Designing a minibinder against cytochrome c

Target, cytochrome c from Alphaproteobacteria: MLAVQRGETIVQTYCSQCHAVGKTGSSPLSAAPPLRDLHKRYPVEHLEEAFAEGIYTGHPEMPRFEFEPDQIDDLIAYLKSLE

Starting binder, 94 residues: PETLREFLELFRRARTPEEFLEVMERLYEDFAEDPDEAFADLGVEDPEERREALKEFLREALRVFEEKFPGDEEMGKTVQLSFILFYAYYSPPQ

Backbone model:
């Protein structure tokens, strides 16, 4: 299965409650930016660094909610496909 | 519009994951309207200091979720990813 297809599953599962996740449509949370617009503010390939560097550091010795590196790669592949 | 400290208080008072999400919606709305107001009572105007303050705020807010709702892995991942996307969208580019 292609990385883009796996990434689409991730965003449907975890982002679609708040964000528009496709090429069209509005976000369920009206102020949450559609994912297709993210690249206008942030190079999507840099999300791996954001995951690693510090946005998720709640309990670093006992993490509760983690995405695997392959999932982060798949997420990035999907987000780039929306560009 | 709330400050980041006021948002942390709202997150701490959320009794359910759904109430936590409602606070997140208000956070998005406030930043879409006036991001400067969020930092007003911290007194930080420098973009790098604001970037660091935003990271610390989101870390603490995620910690609040993990402590209050530890059994809700799927909503926890939703919150984590929403916070990373929020940071990416509202962090000053430098």
């Amino acid at each position: 299965m292609l990385a883009v297809q796996r990434g689409e599953t991730i965003v449907q599962t975890y982002c679609s409650q708040c964000h528009a996740v496709g090429k069209t449509g509005s976000s369920p949370l009206s102020a949450a930016p559609p994912l297709r617009d993210l690249h206008k503010r942030y190079p999507v390939e840099h999300l791996e660094e954001a995951f690693a560097e510090g946005i998720y550091t709640g309990h670093p010795e006992m993490p509760r909610f983690e995405f695997e590196p392959d999932q982060i790669d798949d997420l990035i592949a999907y987000l780039k496909s929306l560009e | 519009p709330e400050t980041l400290r006021e948002f942390l208080e709202l997150f701490r008072r959320a009794r359910t994951p759904e109430e936590f999400l409602e606070v997140m919606e208000r956070l998005y709305e406030d930043f879409a309207e006036d991001p400067d107001e969020a930092f007003a009572d911290l007194g930080v105007e420098d973009p790098e200091e604001r970037r660091e303050a935003l990271k610390e705020f989101l870390r603490e807010a995620l910690r609040v979720f993990e402590e209050k709702f530890p059994g809700d892995e799927e909503m926890g991942k939703t919150v984590q990813l929403s916070f990373i996307l929020f940071y990416a969208y509202y962090s000053p580019p430098q």

The site takes in a nonpolar patch around target F51, I55, F65 and F67, and a neighbouring surface formed by target H19, P33, L35 and L38. The binder meets it with helices 2, 4 and 5. All structures and outcomes here are computed rather than measured, with each swap's effect inferred from how a predicted complex is rated. Every round is compared with the working design, the best so far, and its swaps, always in the binder, are kept only if they improve on it.

1. Problem: How does D72E affect the predicted favourability of binding? Solution: It is unaffected. This loop residue only grazes target F65 in either form, so lengthening the acid probably has little to act on.

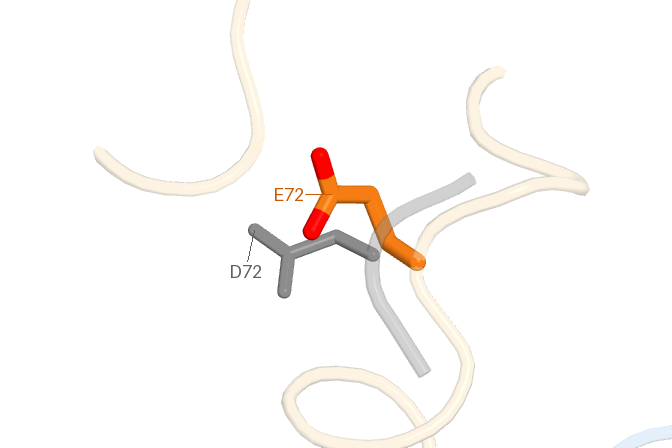
D72E, with no target residue near enough to draw; close-ups show old side chains in gray, new ones in orange and target residues in blue. Only one of the repeated predictions is pictured each time, with dashes for its possible hydrogen bonds; a bond that most other predictions lack is treated as absent in the text.

2. Problem: What does E25H+K55L+R59S+E74V do to modelled affinity? Solution: Nothing meaningful. In helix 2, H25 adds target C18 to its contact with target L29. In helix 4, L55 moves from target I55 to G54, and the short S59 loses arginine's hydrogen bond to the target G54 backbone. Gains and losses may cancel.

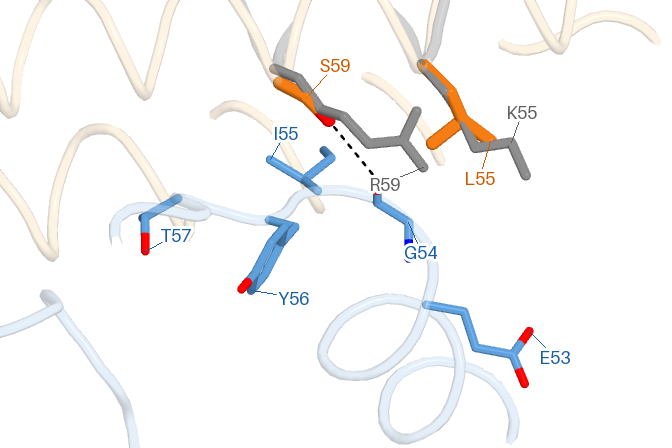
R59S and K55L beside target E53, G54, I55 and Y56.

3. Problem: What is the expected outcome of K55Q+E66D+E74D+F83L? Solution: Probably unchanged binding. Q55 lets go of target I55, while the shorter D66 trades target H59 and R64 for M62 and keeps F65. Positions 74 and 83 have little contact to lose.

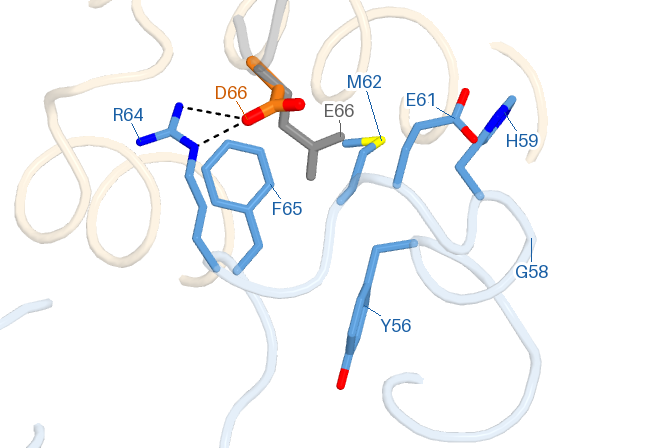
E66D among target H59, M62, R64 and F65.

4. Problem: True or false: is P70L+K77P predicted to strengthen binding? Solution: False; it is essentially unchanged. L70, in a loop, reaches target R64. P77 in helix 5 loses lysine's hydrogen bond to the target E66 backbone but still lies against target Y14 and F67, suggesting that this bond is dispensable.

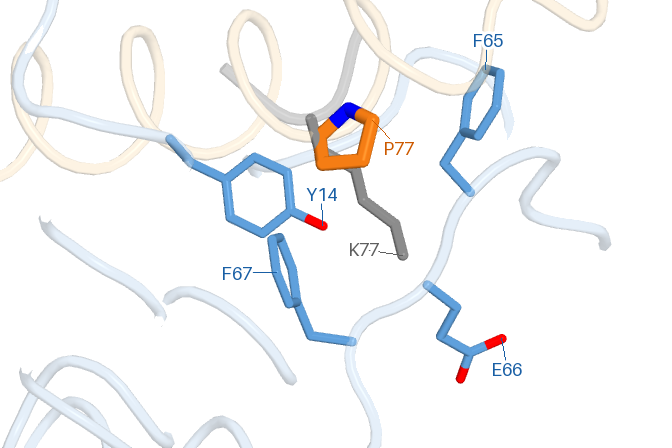
K77P near target Y14, E66 and F67.

5. Problem: In which direction does Y89F shift predicted affinity? Solution: Upward. Near the end of helix 5, Y89 touches target P33 and L38 and makes a backbone hydrogen bond to target R41. F89 keeps these and also reaches target H19 and L35. Removing the hydroxyl probably lets the ring settle into a largely nonpolar pocket without burying a polar group. The swap joins the working design.

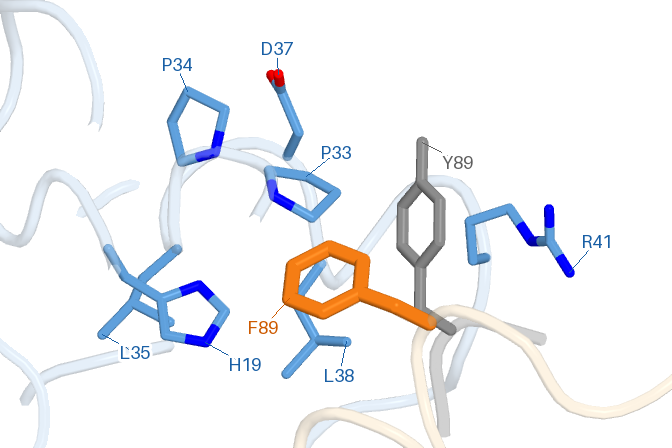
Y89F among target H19, P33, L35 and L38.

6. Problem: Is modelled binding gained or reduced with A32M+F89M? Solution: Greatly reduced. The flexible M89 loses target H19 and L35 and the backbone bond to R41, perhaps because it cannot fill the pocket as a flat ring does. In helix 2, M32 loosens the contact alanine had with target A31, and binder Y28 parts from target H19. Either swap could be responsible.

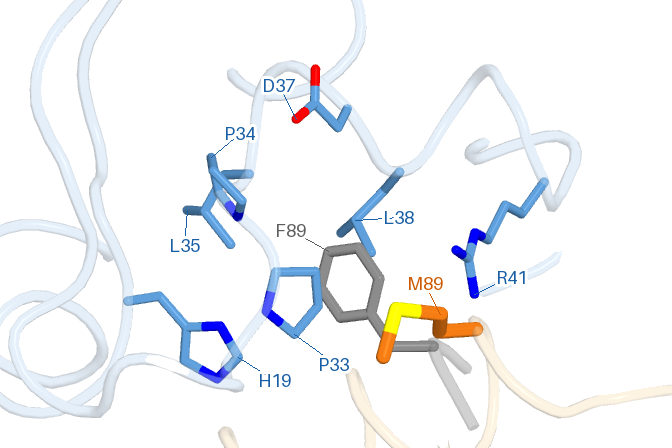
F89M near target H19, P33, L35, L38 and R41.

7. Problem: How does F65L+F83L affect the computed favourability of binding? Solution: It is unaffected. Binder L65 in helix 4 rests against target F65 just as phenylalanine does, so an aromatic ring seems unnecessary there. Position 83 has no lasting contact either way.

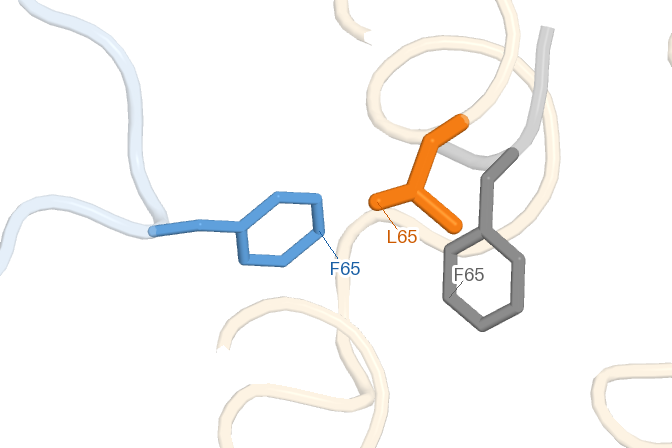
Binder F65L opposite target F65.

8. Problem: What does L62I+F89Y do to predicted affinity? Solution: Lowers it. With the hydroxyl restored, residue 89 withdraws from target H19 and L35, reversing the gain of round 5. In helix 4, residue 62 shifts from target T57 to Y56, which may also contribute.

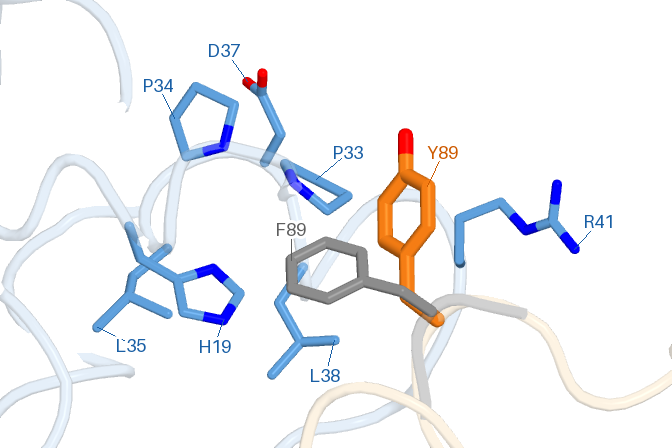
F89Y beside target H19, L35, L38 and R41.

9. Problem: What is the expected outcome of F65W+E74V+Y87V+F89R? Solution: Probably much weaker binding. R89 keeps only target P33 from the pocket and brings a positive charge close to target R41, a likely source of repulsion. The bulky W65 loses target F65, V74 cannot hydrogen-bond to target Y14, and binder Y28 leaves target H19. The blame cannot be divided.

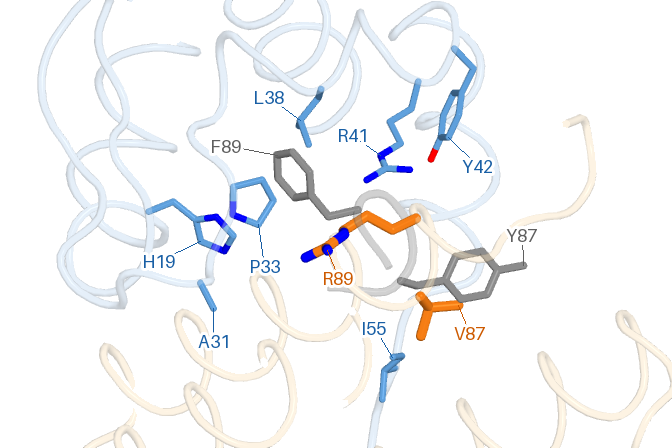
F89R and Y87V with target P33, R41, Y42 and I55.

10. Problem: True or false: is E66K+E74G+G76A+A88E predicted to strengthen binding? Solution: False; it holds about steady. The binder shifts its pose, and E88 in helix 5 trades alanine's contact with target Y42 for L47, A50 and a hydrogen bond to H46. K66 and G74 lose most of their predecessors' contacts, and binder Y28 leaves target H19. The new contacts may compensate.

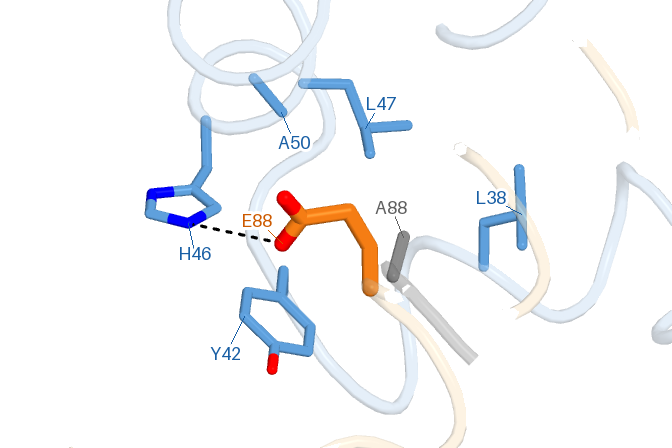
A88E near target Y42, H46, L47 and A50.

11. Problem: Which way does L62E+F89Y move modelled affinity? Solution: Downward. E62 moves from target T57 to Y56, and Y89 again misses target H19 and L35. The same result as round 8, with very different chemistry at 62, points toward the tyrosine, although both rounds also remove L62.

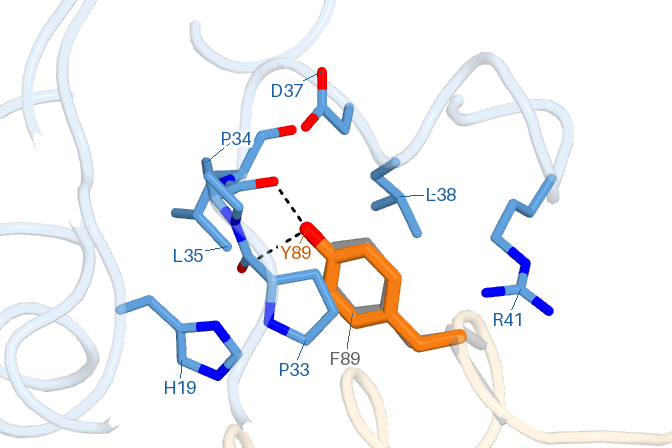
F89Y with target H19, P33, L35 and L38.

12. Problem: Is predicted binding gained or reduced with Y28L+R59N+K77W+F83Y? Solution: Sharply reduced. Y28 hydrogen-bonds to target H19 and lies across target L29, A31 and A32, whereas leucine has no hydroxyl and retains only L29. N59 loses the bond to the target G54 backbone, while W77 adds target Q71. Losing the tyrosine's broad footprint is a plausible cause, though it is not tested alone.

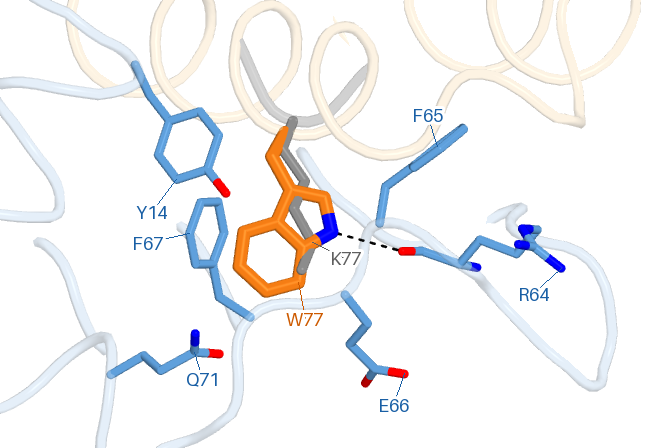
K77W beside target Y14, F67 and Q71.

13. Problem: How does E29Q+K55P+F83S+Y87S affect the predicted favourability of binding? Solution: It goes down. Q29 keeps target A31 but loses L29, P55 hardly reaches target I55, and binder Y90 loses target A31 and P33. Proline may disturb helix 4, and replacing aromatic rings with serines may loosen the binder's own packing.

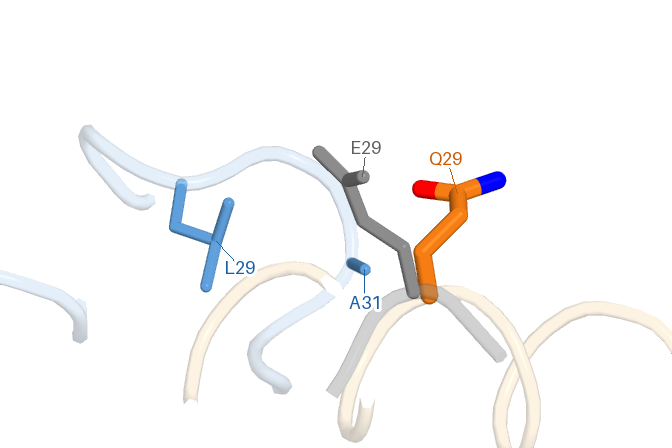
E29Q next to target L29 and A31.

14. Problem: What does K55R+L62N+I84V+S91A do to computed affinity? Solution: Raises it. R55 moves from target I55 to E53, an opposite charge, and N62 from target T57 to I55. The smaller V84 still meets target F51, and A91 keeps the backbone bond to target R41. Elsewhere, binder L21, P70 and Q80 gain contacts. None of this clearly explains the improvement, and all four swaps are carried forward.

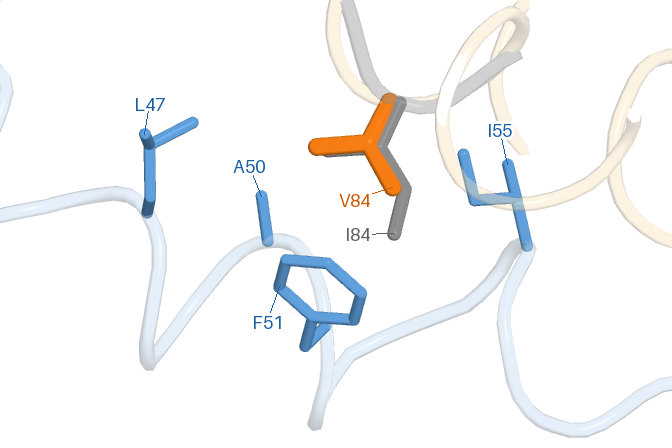
I84V facing target L47, A50, F51 and I55.

15. Problem: What is the expected outcome of L21H+E29D+L81W+L85F? Solution: Probably diminished binding. In helix 5, W81 and F85 touch more of the target, both reaching its L75, but W81 gives up target F51 and F85 gives up target H19. H21 hydrogen-bonds to target Q17, while the shorter D29 slips away from target L29 and A31. Binder R59, F65 and E66 also lose contacts, so the larger rings may be propping the interface apart.

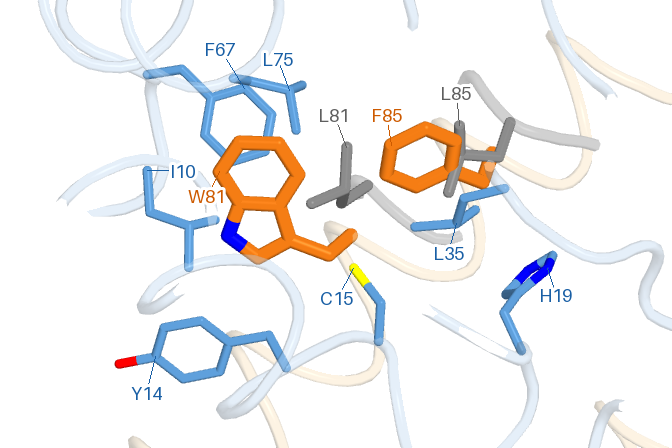
L81W and L85F among target Y14, C15, H19, L35, F67 and L75.

16. Problem: True or false: is E25K+Q80L predicted to strengthen binding? Solution: True. Q80 in helix 5 hydrogen-bonds to the target F65 backbone; L80 gives that up and nestles among target F51, Y56 and F67, aromatic surroundings that should suit a nonpolar side chain. K25 adds target C18, as H25 does without net benefit in round 2. That hints at L80 as the larger contributor, but neither swap is isolated. Both are kept.

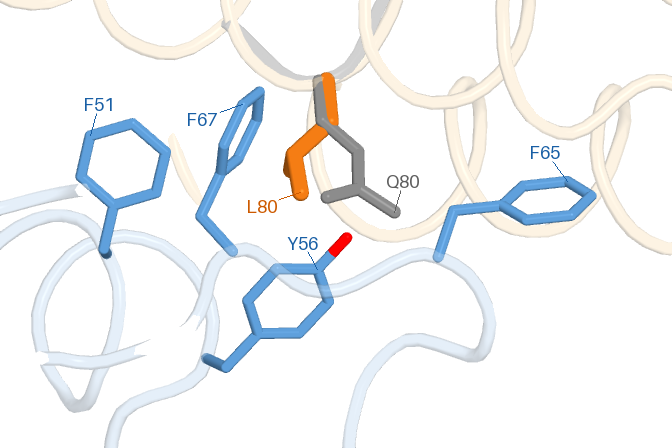
Q80L amid target F51, Y56, F65 and F67.

17. Problem: In which direction does Y28K+L81H+A88G+A91M shift predicted affinity? Solution: Steeply downward. The complex cannot be modelled reliably, so the new contacts are unknown. The swaps remove the tyrosine that bonds to target H19, put a polar histidine where leucine meets target C15, F51 and F67, and introduce helix-weakening glycine opposite target Y42. Any of these might contribute.

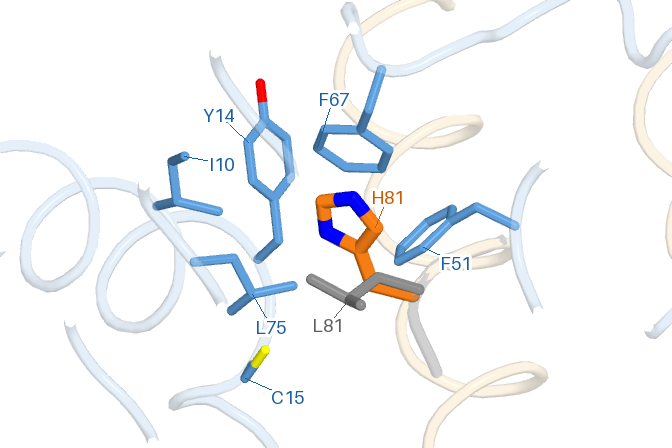
L81H, laid onto the earlier design's pose, near target C15, F51 and F67.

18. Problem: Is modelled binding gained or reduced with L21A+E29D+L80A+F83L? Solution: Reduced. A80 is too short to do more than brush target F51 and Y56, and it loses F67. A21 drops target Q17, and D29 again retreats from target L29 and A31. L83 gains a firmer contact with target I55, apparently too little to offset the emptied space.

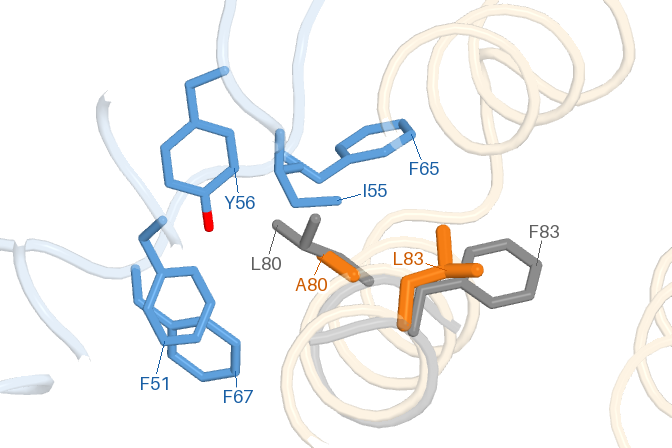
L80A and F83L with target F51, I55, Y56 and F67.

The best design is the one from round 16, carrying E25K+K55R+L62N+Q80L+I84V+Y89F+S91A. It is predicted to bind far better than the start, with a confidently modelled interface.

Final binder: PETLREFLELFRRARTPEEFLEVMKRLYEDFAEDPDEAFADLGVEDPEERREALREFLREANRVFEEKFPGDEEMGKTVLLSFVLFYAFYAPPQ

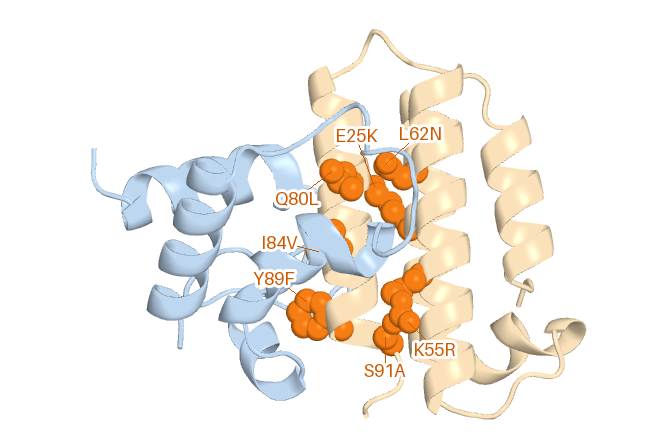
The whole final complex, with the target pale blue, the binder pale orange and side chains that differ from the start as orange spheres.

The predictions favor a largely nonpolar face on binder helix 5. The clearest preference is phenylalanine at 89, in the pocket of target H19, P33, L35 and L38; variants with tyrosine, methionine or arginine there all fare worse. The best design also has medium aliphatic side chains at 80, 81, 84 and 85, covering target F51 and F67 and extending to C15 and H19. On helix 2, the predictions favor keeping Y28 to bond with target H19 and E29 to reach target L29 and A31. These preferences, apart from that at 89, rest on combined swaps.

The modelled interface tolerates more variety at binder positions 66, 72, 74 and 83. It appears to disfavor positive charge at 89 beside target R41, alanine at 80, histidine at 81, and large rings at 81 and 85 together, even when they touch more of the target.